A tyrosine on one of the target's helices, in contact with both side chains and backbone of the starting binder's CDR3 loop, was the most distinctive residue of this site. The target was ATP synthase subunit delta from Candidatus Kuenenbacteria, possibly a single domain of it, and the binder was a nanobody. All structures and changes in binding described here were computed, and none was measured in the lab.

Target sequence: MNKYEQIKILAAALYGAARDKKQAELEKVVDNFGLHLKGKKLMSLLPEILNELERIYFEDKNIAAVQVISKNKLNDEQLAEIIRLVQNKSGKSARLRQCQDDELIGGTIVRYEDKLLDLSIKNQLTSLKKQLANY

Starting nanobody: QVQLQESGGGLVQAGGSLRLSCAASGRTFGILWMGWFRQAPGTEREFVAAIMWASGSTYYADSVKGRFTISIDKAKNTVYLQMNSLKPEDTAVYYCAALYLFLGYENYAYWGQGTQVTVSS

In silico complex, binder last:
Amino acid sequence: MNKYEQIKILAAALYGAARDKKQAELEKVVDNFGLHLKGKKLMSLLPEILNELERIYFEDKNIAAVQVISKNKLNDEQLAEIIRLVQNKSGKSARLRQCQDDELIGGTIVRYEDKLLDLSIKNQLTSLKKQLANY
Amino acid sequence: QVQLQESGGGLVQAGGSLRLSCAASGRTFGILWMGWFRQAPGTEREFVAAIMWASGSTYYADSVKGRFTISIDKAKNTVYLQMNSLKPEDTAVYYCAALYLFLGYENYAYWGQGTQVTVSS
Repeated sequence: MNKYEQIKILAAALYGAARDKKQAELEKVVDNFGLHLKGKKLMSLLPEILNELERIYFEDKNIAAVQVISKNKLNDEQLAEIIRLVQNKSGKSARLRQCQDDELIGGTIVRYEDKLLDLSIKNQLTSLKKQLANY
Repeated sequence: QVQLQESGGGLVQAGGSLRLSCAASGRTFGILWMGWFRQAPGTEREFVAAIMWASGSTYYADSVKGRFTISIDKAKNTVYLQMNSLKPEDTAVYYCAALYLFLGYENYAYWGQGTQVTVSS
């Protein structure tokens, strides 16, 4: 069994054991999982297991994972607009991560569910249209 | 909703000691475990140590057993990593992490910004 398959199996097992449990039961599940990894000498996989657990959670809760790439950090209003846009297009709740890319010419790129939106041109056109309408 | 702040990193000679701290603030109810991970340039982030919040059960990577000790102060929502007998291969950015499950949180794991530990020969 390769490392990648081990990580997926372990994350799925943890998620399945932990879902719908109350706090006291969750503590037992997590502790037993830790003992299992220790006994199998798999603690080194824990960061990747936690990443996979997050992916499984997003899938189960119908959450769109959103990556926002921009030259400059966006403010909260801009991030909220991106969240609303993705939620309208996907029909899912959205969770956003912001990344900075100094090599980006300008504007903002939004990636979610293997889709890519270039908001820089659209935002500029929208702002120009609003300015002209107020003319 | 949870902010993790690491501190205590720095430069130390081989054989020396450092103590890292990680304070959790914001929505801290429901933490299941806290732990430390590290990442050296050009490598994947690796597990160092973890502690169960309720039971106090501890877990260590083989590479740090006997040299590192993890502990908690529940009153301060703080986890500590005592690092003794440091080696050049311990040089890395050390990240604190906290695990939550199924208590209305959107993330299972929260990460700190990291603190640099450099061990010179």

Residues are numbered sequentially along each chain, without an antibody numbering scheme. The tyrosine, target Tyr57, lay beside a largely hydrophobic surface that included Tyr15, Ala18, Leu26, Val30, Leu46, Leu50 and Leu53. The nanobody's CDR1 and CDR3 covered much of this surface, CDR2 met the acidic target residues Glu27 and Asp31, and framework phenylalanines rested on target Met43, Leu46 and Pro47. Each variant was made from the best design so far, called the parent, and compared with it. All mutations were in the binder.

L99Y + Y105V + E106W, all in CDR3, underperformed the starting design in silico. In the parent, Leu99 lay against target Val30 and Leu50, the backbone of Tyr105 hydrogen-bonded to target Tyr57, and Glu106 formed a salt bridge with target Arg95. The variant could not be placed reliably on the target, so its contacts were unknown. The larger rings at positions 99 and 106 may have been hard to accommodate, but no single mutation could be blamed.

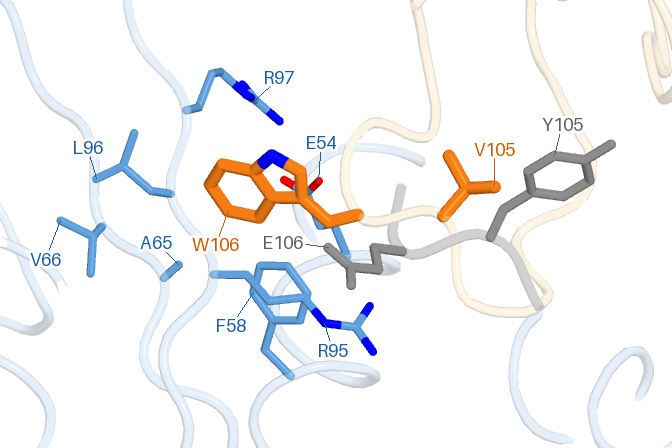
E106W and Y105V near target Glu54, Phe58 and Arg95, with old side chains in gray, new ones in orange and target residues in blue. Only one of the repeated predictions is pictured each time, with dashes for its possible hydrogen bonds; a bond that most other predictions lack is treated as absent in the text.

T58P + E106R + N107H was predicted to bind much more weakly. Binder Thr58 in CDR2 and Asn107 in CDR3 had only grazed the target, whereas Glu106 had paired with target Arg95. No dependable binding geometry emerged. An arginine facing another arginine could have been repelled, and proline, which lacks a backbone NH, could have disturbed the strand leaving CDR2.

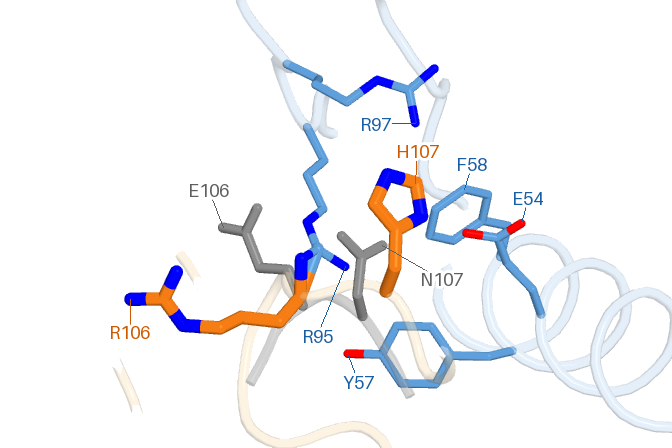
N107H and E106R beside target Glu54, Tyr57, Phe58, Arg95 and Arg97.

I31R + S57G was disfavored by the calculation. Ile31 in CDR1 had been in marginal contact with target Gln23, as had Ser57 in CDR2 with target Asp31. The variant's placement was uncertain, and such light contacts did not explain the result.

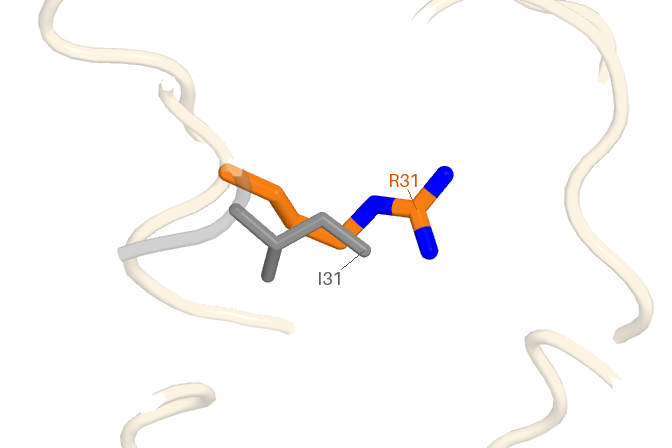
I31R, with no target residue near enough to be drawn.

With L32A + Y105N + Y108M, predicted binding was weaker. Leu32 in CDR1 had rested on target Leu26 and Glu27, and Tyr108 in CDR3 on target Tyr15, Leu53, Glu54 and Tyr57. Shortening the leucine while replacing both tyrosines may have reduced the buried surface, although the modelled complex was too uncertain to show it.

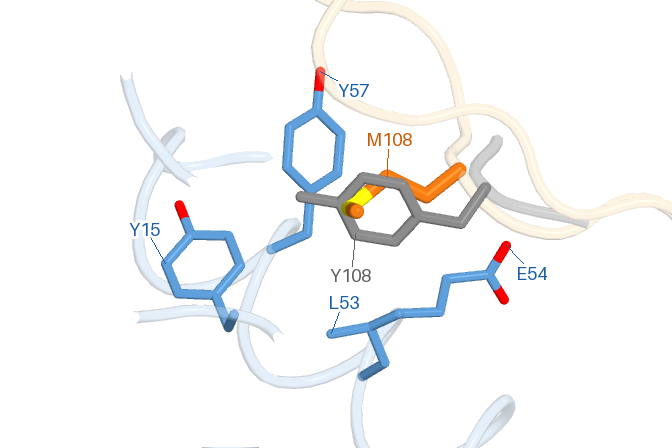
Y108M among target Tyr15, Leu53, Glu54 and Tyr57.

M52T + S57T + E106D outperformed the starting design in silico and became the parent. In CDR2, Met52 had lain across target Glu27, Val30 and Asp31, whereas Thr52 hydrogen-bonded to that aspartate. Thr57 only brushed target Leu35. In CDR3, Asp106 kept the backbone hydrogen bond to target Arg95 but lost the salt bridge, and Tyr108 came away from target Tyr15 and Tyr57. A small hydroxyl side chain plausibly suited the acidic patch better than methionine, though its effect was not isolated.

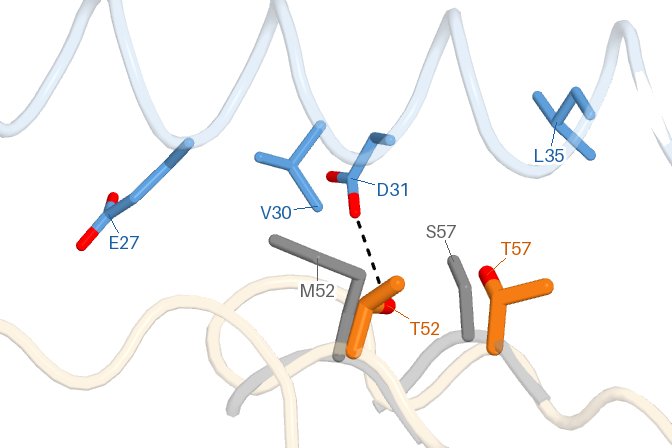
M52T and S57T with target Glu27, Val30, Asp31 and Leu35.

I31L + T52Y was predicted to weaken binding. Tyr52 reached target Val30 and hydrogen-bonded to the backbone of target Glu27, but gave up threonine's bond to target Asp31. Leu31 made no lasting contact. Nearby, binder Leu32 lost its hold on target Leu26 and Glu27, and binder Ala54 also left that glutamate, which suggested that the bulky ring had pushed its neighbors off the helix.

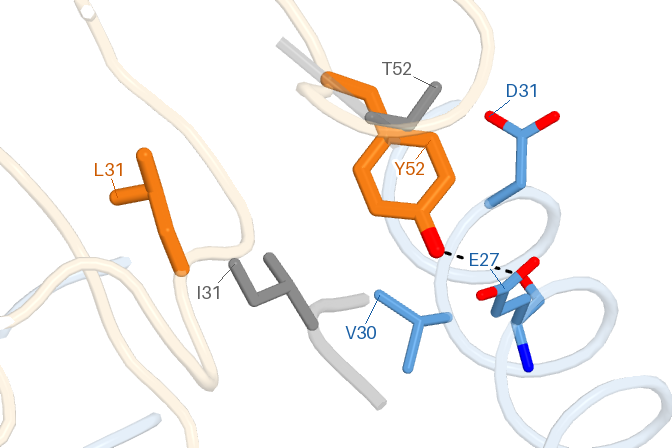
T52Y and I31L with target Glu27, Val30 and Asp31.

The single mutation Y108W underperformed in silico. In the parent, Tyr108 sat against target Leu50, Leu53 and Glu54 and hydrogen-bonded to the backbone of that helix. Tryptophan lay instead against target Tyr15, Leu53 and Tyr57, without those bonds. The larger ring apparently did not make up for the lost polar anchoring, even with a new salt bridge from binder Asp62 to target Lys41.

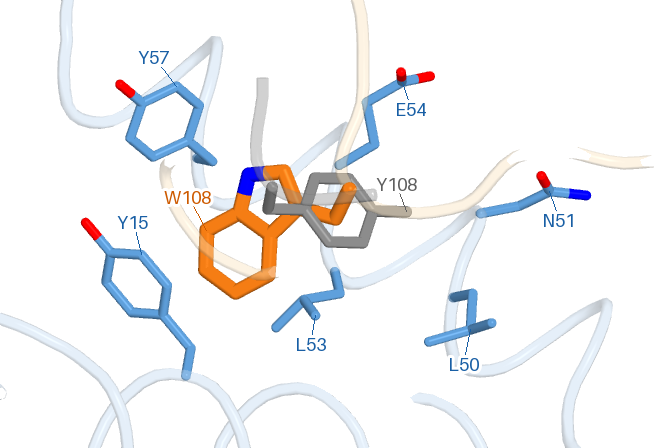
Y108W near target Tyr15, Leu50, Leu53, Glu54 and Tyr57.

N107I, one position earlier in CDR3, was predicted to bind more tightly and was carried forward. Asparagine had only skimmed target Glu54 and Phe58, whereas isoleucine settled among target Leu14, Tyr15 and Ala18. Binder Leu99 also gained contact with target Val30, and binder Tyr105 with target Lys21 and Lys22, while binder Leu32 left target Glu27. As the only mutation, N107I accounted for the gain, probably because a branched hydrocarbon could be buried on this nonpolar patch more cheaply than an amide.

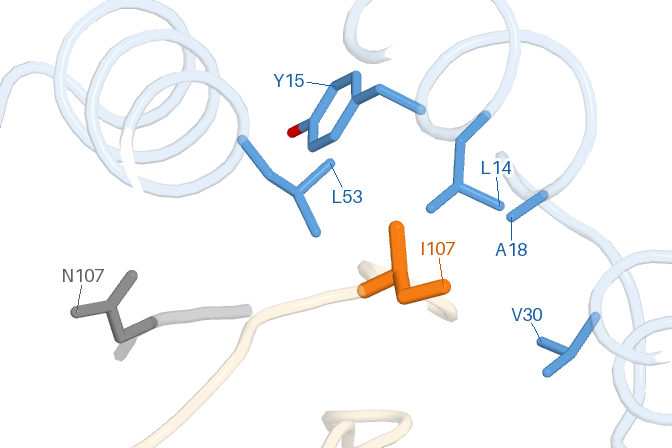
N107I with target Leu14, Tyr15, Ala18 and Leu53, the old binder superimposed on the new pose.

T52M + D106P + Y108G was strongly disfavored by the calculation. Restoring Met52 removed the hydrogen bond to target Asp31, and binder Ser55 lost its bond to the same residue. Asp106, which in this parent paired with target Lys61, became a proline that touched the lysine but could form no salt bridge. Gly108 kept none of tyrosine's contacts with target Glu54, Tyr57 and Phe58, and binder Tyr105 left target Lys21 and Lys22. Lost polar contacts or a loop constrained by proline could have been responsible, but the mutations' effects could not be separated.

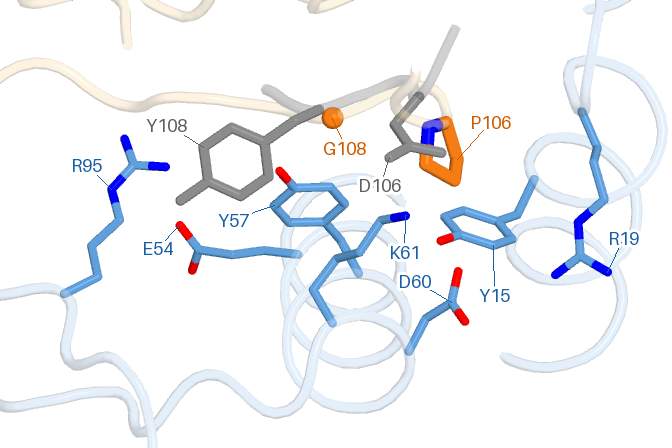
D106P and Y108G near target Tyr15, Glu54, Tyr57, Asp60 and Lys61.

For W33L + F102P, predicted binding was stronger, and both mutations were kept. Trp33 in CDR1 had spanned target Val30, Leu46 and Leu50, while leucine touched only the valine. Pro102 in CDR3 lay against target Tyr57, as phenylalanine had. The new contacts appeared elsewhere: binder Leu32 returned to target Glu27, and framework Trp111 hydrogen-bonded to target Asn51. One or both smaller side chains may have let the surrounding surface fit more closely.

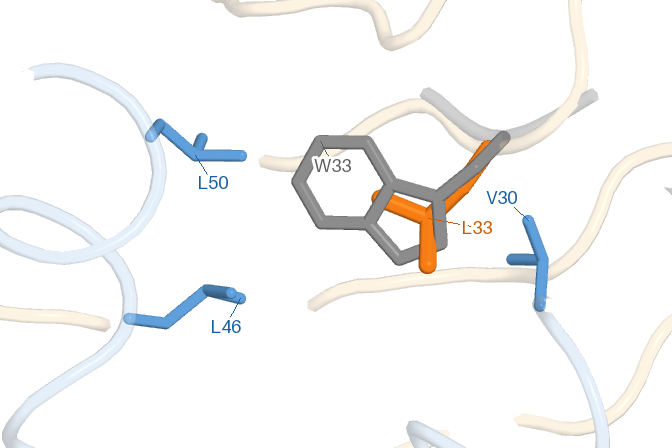
W33L facing target Val30, Leu46 and Leu50.

A54S + D106G + Y108G was favored by the calculation and became the parent. Ser54 in CDR2 added a hydrogen bond to target Glu27, which alanine had merely touched. Gly106 exchanged the salt bridge with target Lys61 for a backbone-to-backbone hydrogen bond with target Lys21, and removed a negative charge from beside target Asp60. Gly108 made almost no contact, but binder Leu101 gained target Lys22 and Gln23, and the backbone of binder Ile31 bonded to that glutamine. The glycines may have freed CDR3 to lie along the target loop around Lys21. Y108G had also appeared in a strongly disfavored variant, so that earlier result had not meant the tyrosine was indispensable.

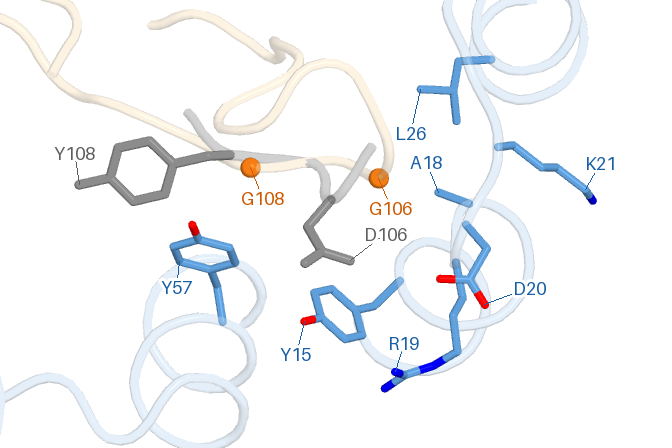
D106G and Y108G with target Tyr15, Ala18, Asp20, Lys21 and Tyr57.

Y59A, in CDR2, was predicted to weaken binding greatly. The tyrosine had lain over target Gly34, Lys38 and Met43 and hydrogen-bonded to the backbone of target Leu35, whereas alanine scarcely reached the methionine. Distant backbone bonds, from binder Ile31 to target Gln23 and from binder Gly106 to target Lys21, also disappeared. A glycine in a helix leaves room for a flat ring, and filling that room probably helped to steady the whole interface.

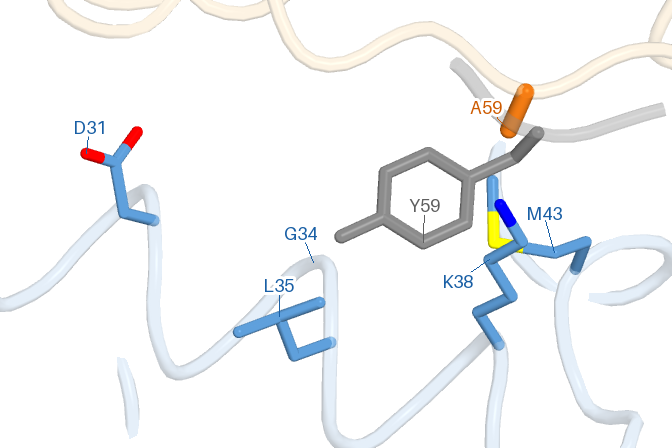
Y59A with target Asp31, Gly34, Leu35, Lys38 and Met43.

L103Y + A109W underperformed by a wide margin in silico. Binder position 103 was peripheral with either side chain. Ala109 had fitted against target Leu50 and Leu53, and tryptophan kept only the first of these while making a backbone hydrogen bond to target Arg97. The salt bridge from framework Glu44 to target Lys3 was lost, as were hydrogen bonds to target Gln23 and Glu27. Excess bulk at position 109 was a likely cause, though it was not tested alone.

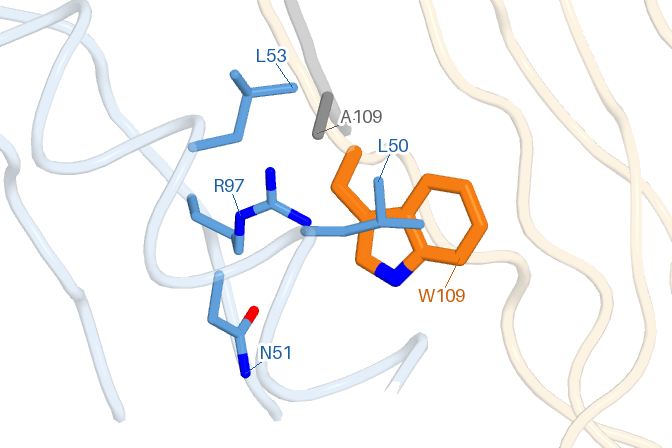
A109W beside target Leu50, Asn51, Leu53 and Arg97.

S55V + P102I + I107P was predicted to bind far more weakly. Valine had no hydroxyl to maintain the bond from binder Ser55 to target Asp31, and Ile102 did not keep proline's contact with target Tyr57. Pro107 touched target Leu53 and Tyr57 but vacated the patch at target Leu14, Tyr15 and Ala18. The nanobody shifted on the target, and its framework phenylalanines lost some of their packing. Leaving that nonpolar patch plausibly contributed, given the earlier effect of N107I.

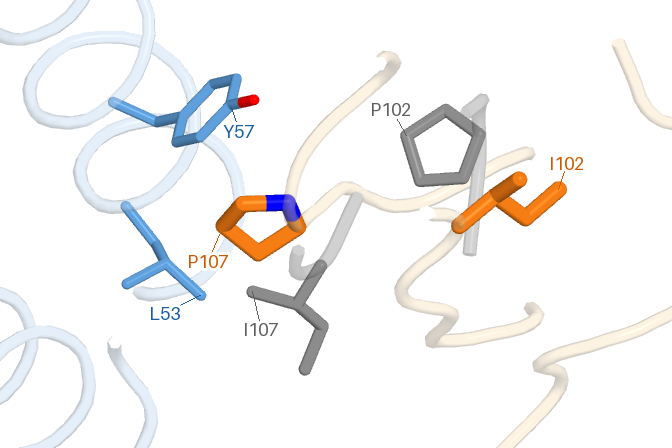
I107P and P102I with target Leu53 and Tyr57, the old binder superimposed on the new pose.

L32K + G106Y + A109F was heavily disfavored by the calculation. Lys32 preserved leucine's contacts and added a hydrogen bond to target Gln23. Tyr106, however, lost glycine's backbone bond to target Lys21, and Phe109 held target Leu50 but not Leu53, just as tryptophan had. The binder moved, and its salt bridge to target Lys3 broke. These changes pointed more to the new CDR3 rings than to the lysine, without proving it.

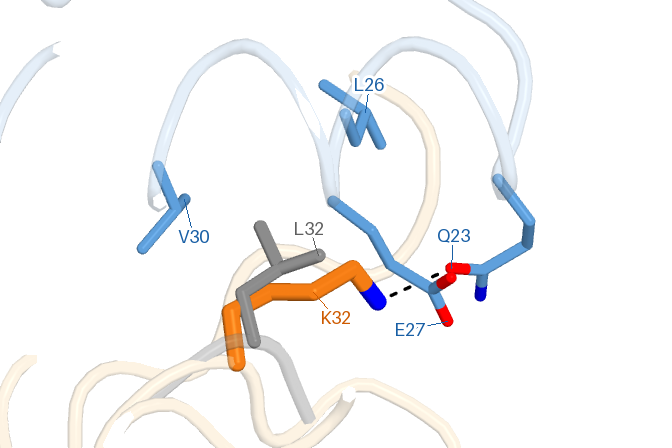
L32K with target Gln23, Leu26, Glu27 and Val30.

With P102F + I107P, predicted binding was much weaker. Phe102 found no stable partner, and Pro107 again lay on target Leu53 and Tyr57, away from target Leu14, Tyr15 and Ala18. The binder was again displaced, separating framework Phe37 from target Leu50 and framework Phe47 from target Leu46. Binder Ser55 was unchanged this time, so the CDR3 mutations sufficed for a large loss. The shared I107P was the main suspect, although position 102 changed in both variants.

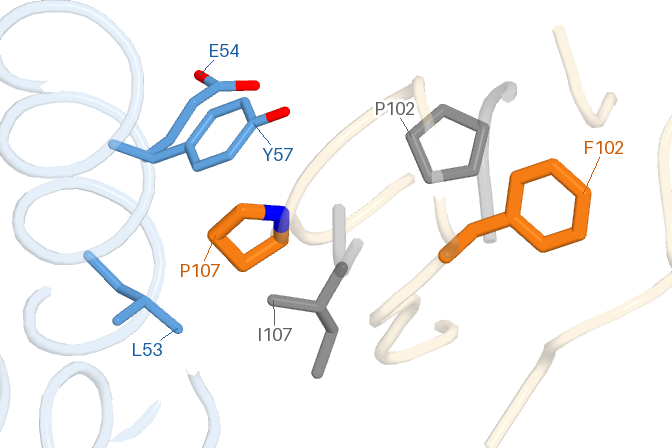
I107P and P102F near target Leu53, Glu54 and Tyr57, with the old binder overlaid on the new pose.

S55Q + Y105H left predicted binding essentially unchanged, and the parent was retained. His105 lay against target Asp20 as tyrosine had. Gln55 only grazed target Asp31, where serine had made a hydrogen bond, and binder Ser54 lost its bond to target Glu27. Those bonds therefore seemed dispensable here, perhaps because water can satisfy exposed polar groups about as well.

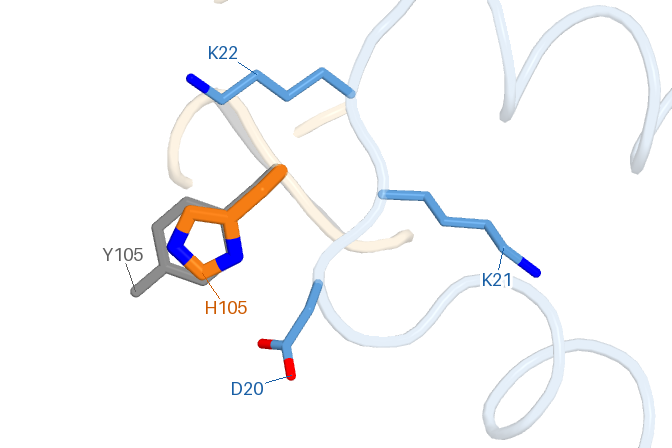
Y105H beside target Asp20, Lys21 and Lys22.

The best design overall carried W33L + M52T + A54S + S57T + F102P + E106G + N107I + Y108G relative to the start. It was predicted to bind far more tightly than the starting nanobody, and its interface was modelled with confidence.

Final nanobody: QVQLQESGGGLVQAGGSLRLSCAASGRTFGILLMGWFRQAPGTEREFVAAITWSSGTTYYADSVKGRFTISIDKAKNTVYLQMNSLKPEDTAVYYCAALYLPLGYGIGAYWGQGTQVTVSS

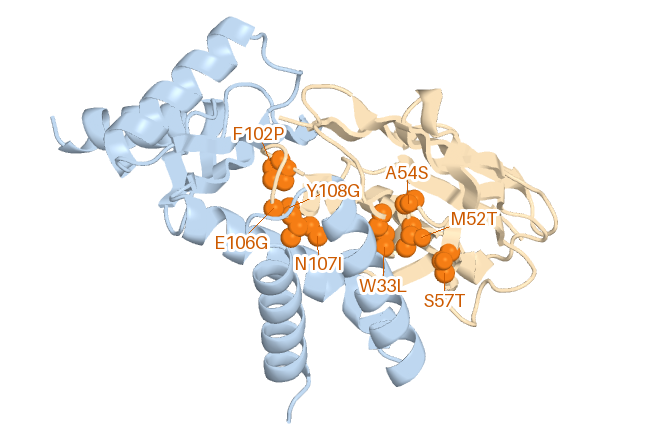
The whole final complex, with the target in pale blue, the binder in pale orange and side chains that differ from the start as orange spheres.

The predictions favored a binder that covered the target's hydrophobic helical surface with closely fitting side chains. Single mutations gave the clearest evidence for a branched aliphatic residue at binder position 107, against target Leu14, Tyr15, Ala18 and Leu53, and for tyrosine at position 59, over target Gly34, Lys38 and Met43. Binder leucines 32, 33, 99 and 101 covered the area around target Leu26 and Val30, and binder Pro102 met target Tyr57. Framework Phe37, Phe47 and Trp111, which were never varied, covered the stretch from target Met43 to Asn51.

On the less direct evidence of combined mutations, the predictions favored small hydroxyl side chains in CDR2 near target Glu27 and Asp31, glycines flanking binder Ile107, and alanine at binder position 109, while tolerating glutamine at 55 and histidine at 105. They disfavored removing the ring at binder position 59, placing tryptophan at 108, and combinations that put proline at 106 or 107 or a large aromatic at 52, 106 or 109.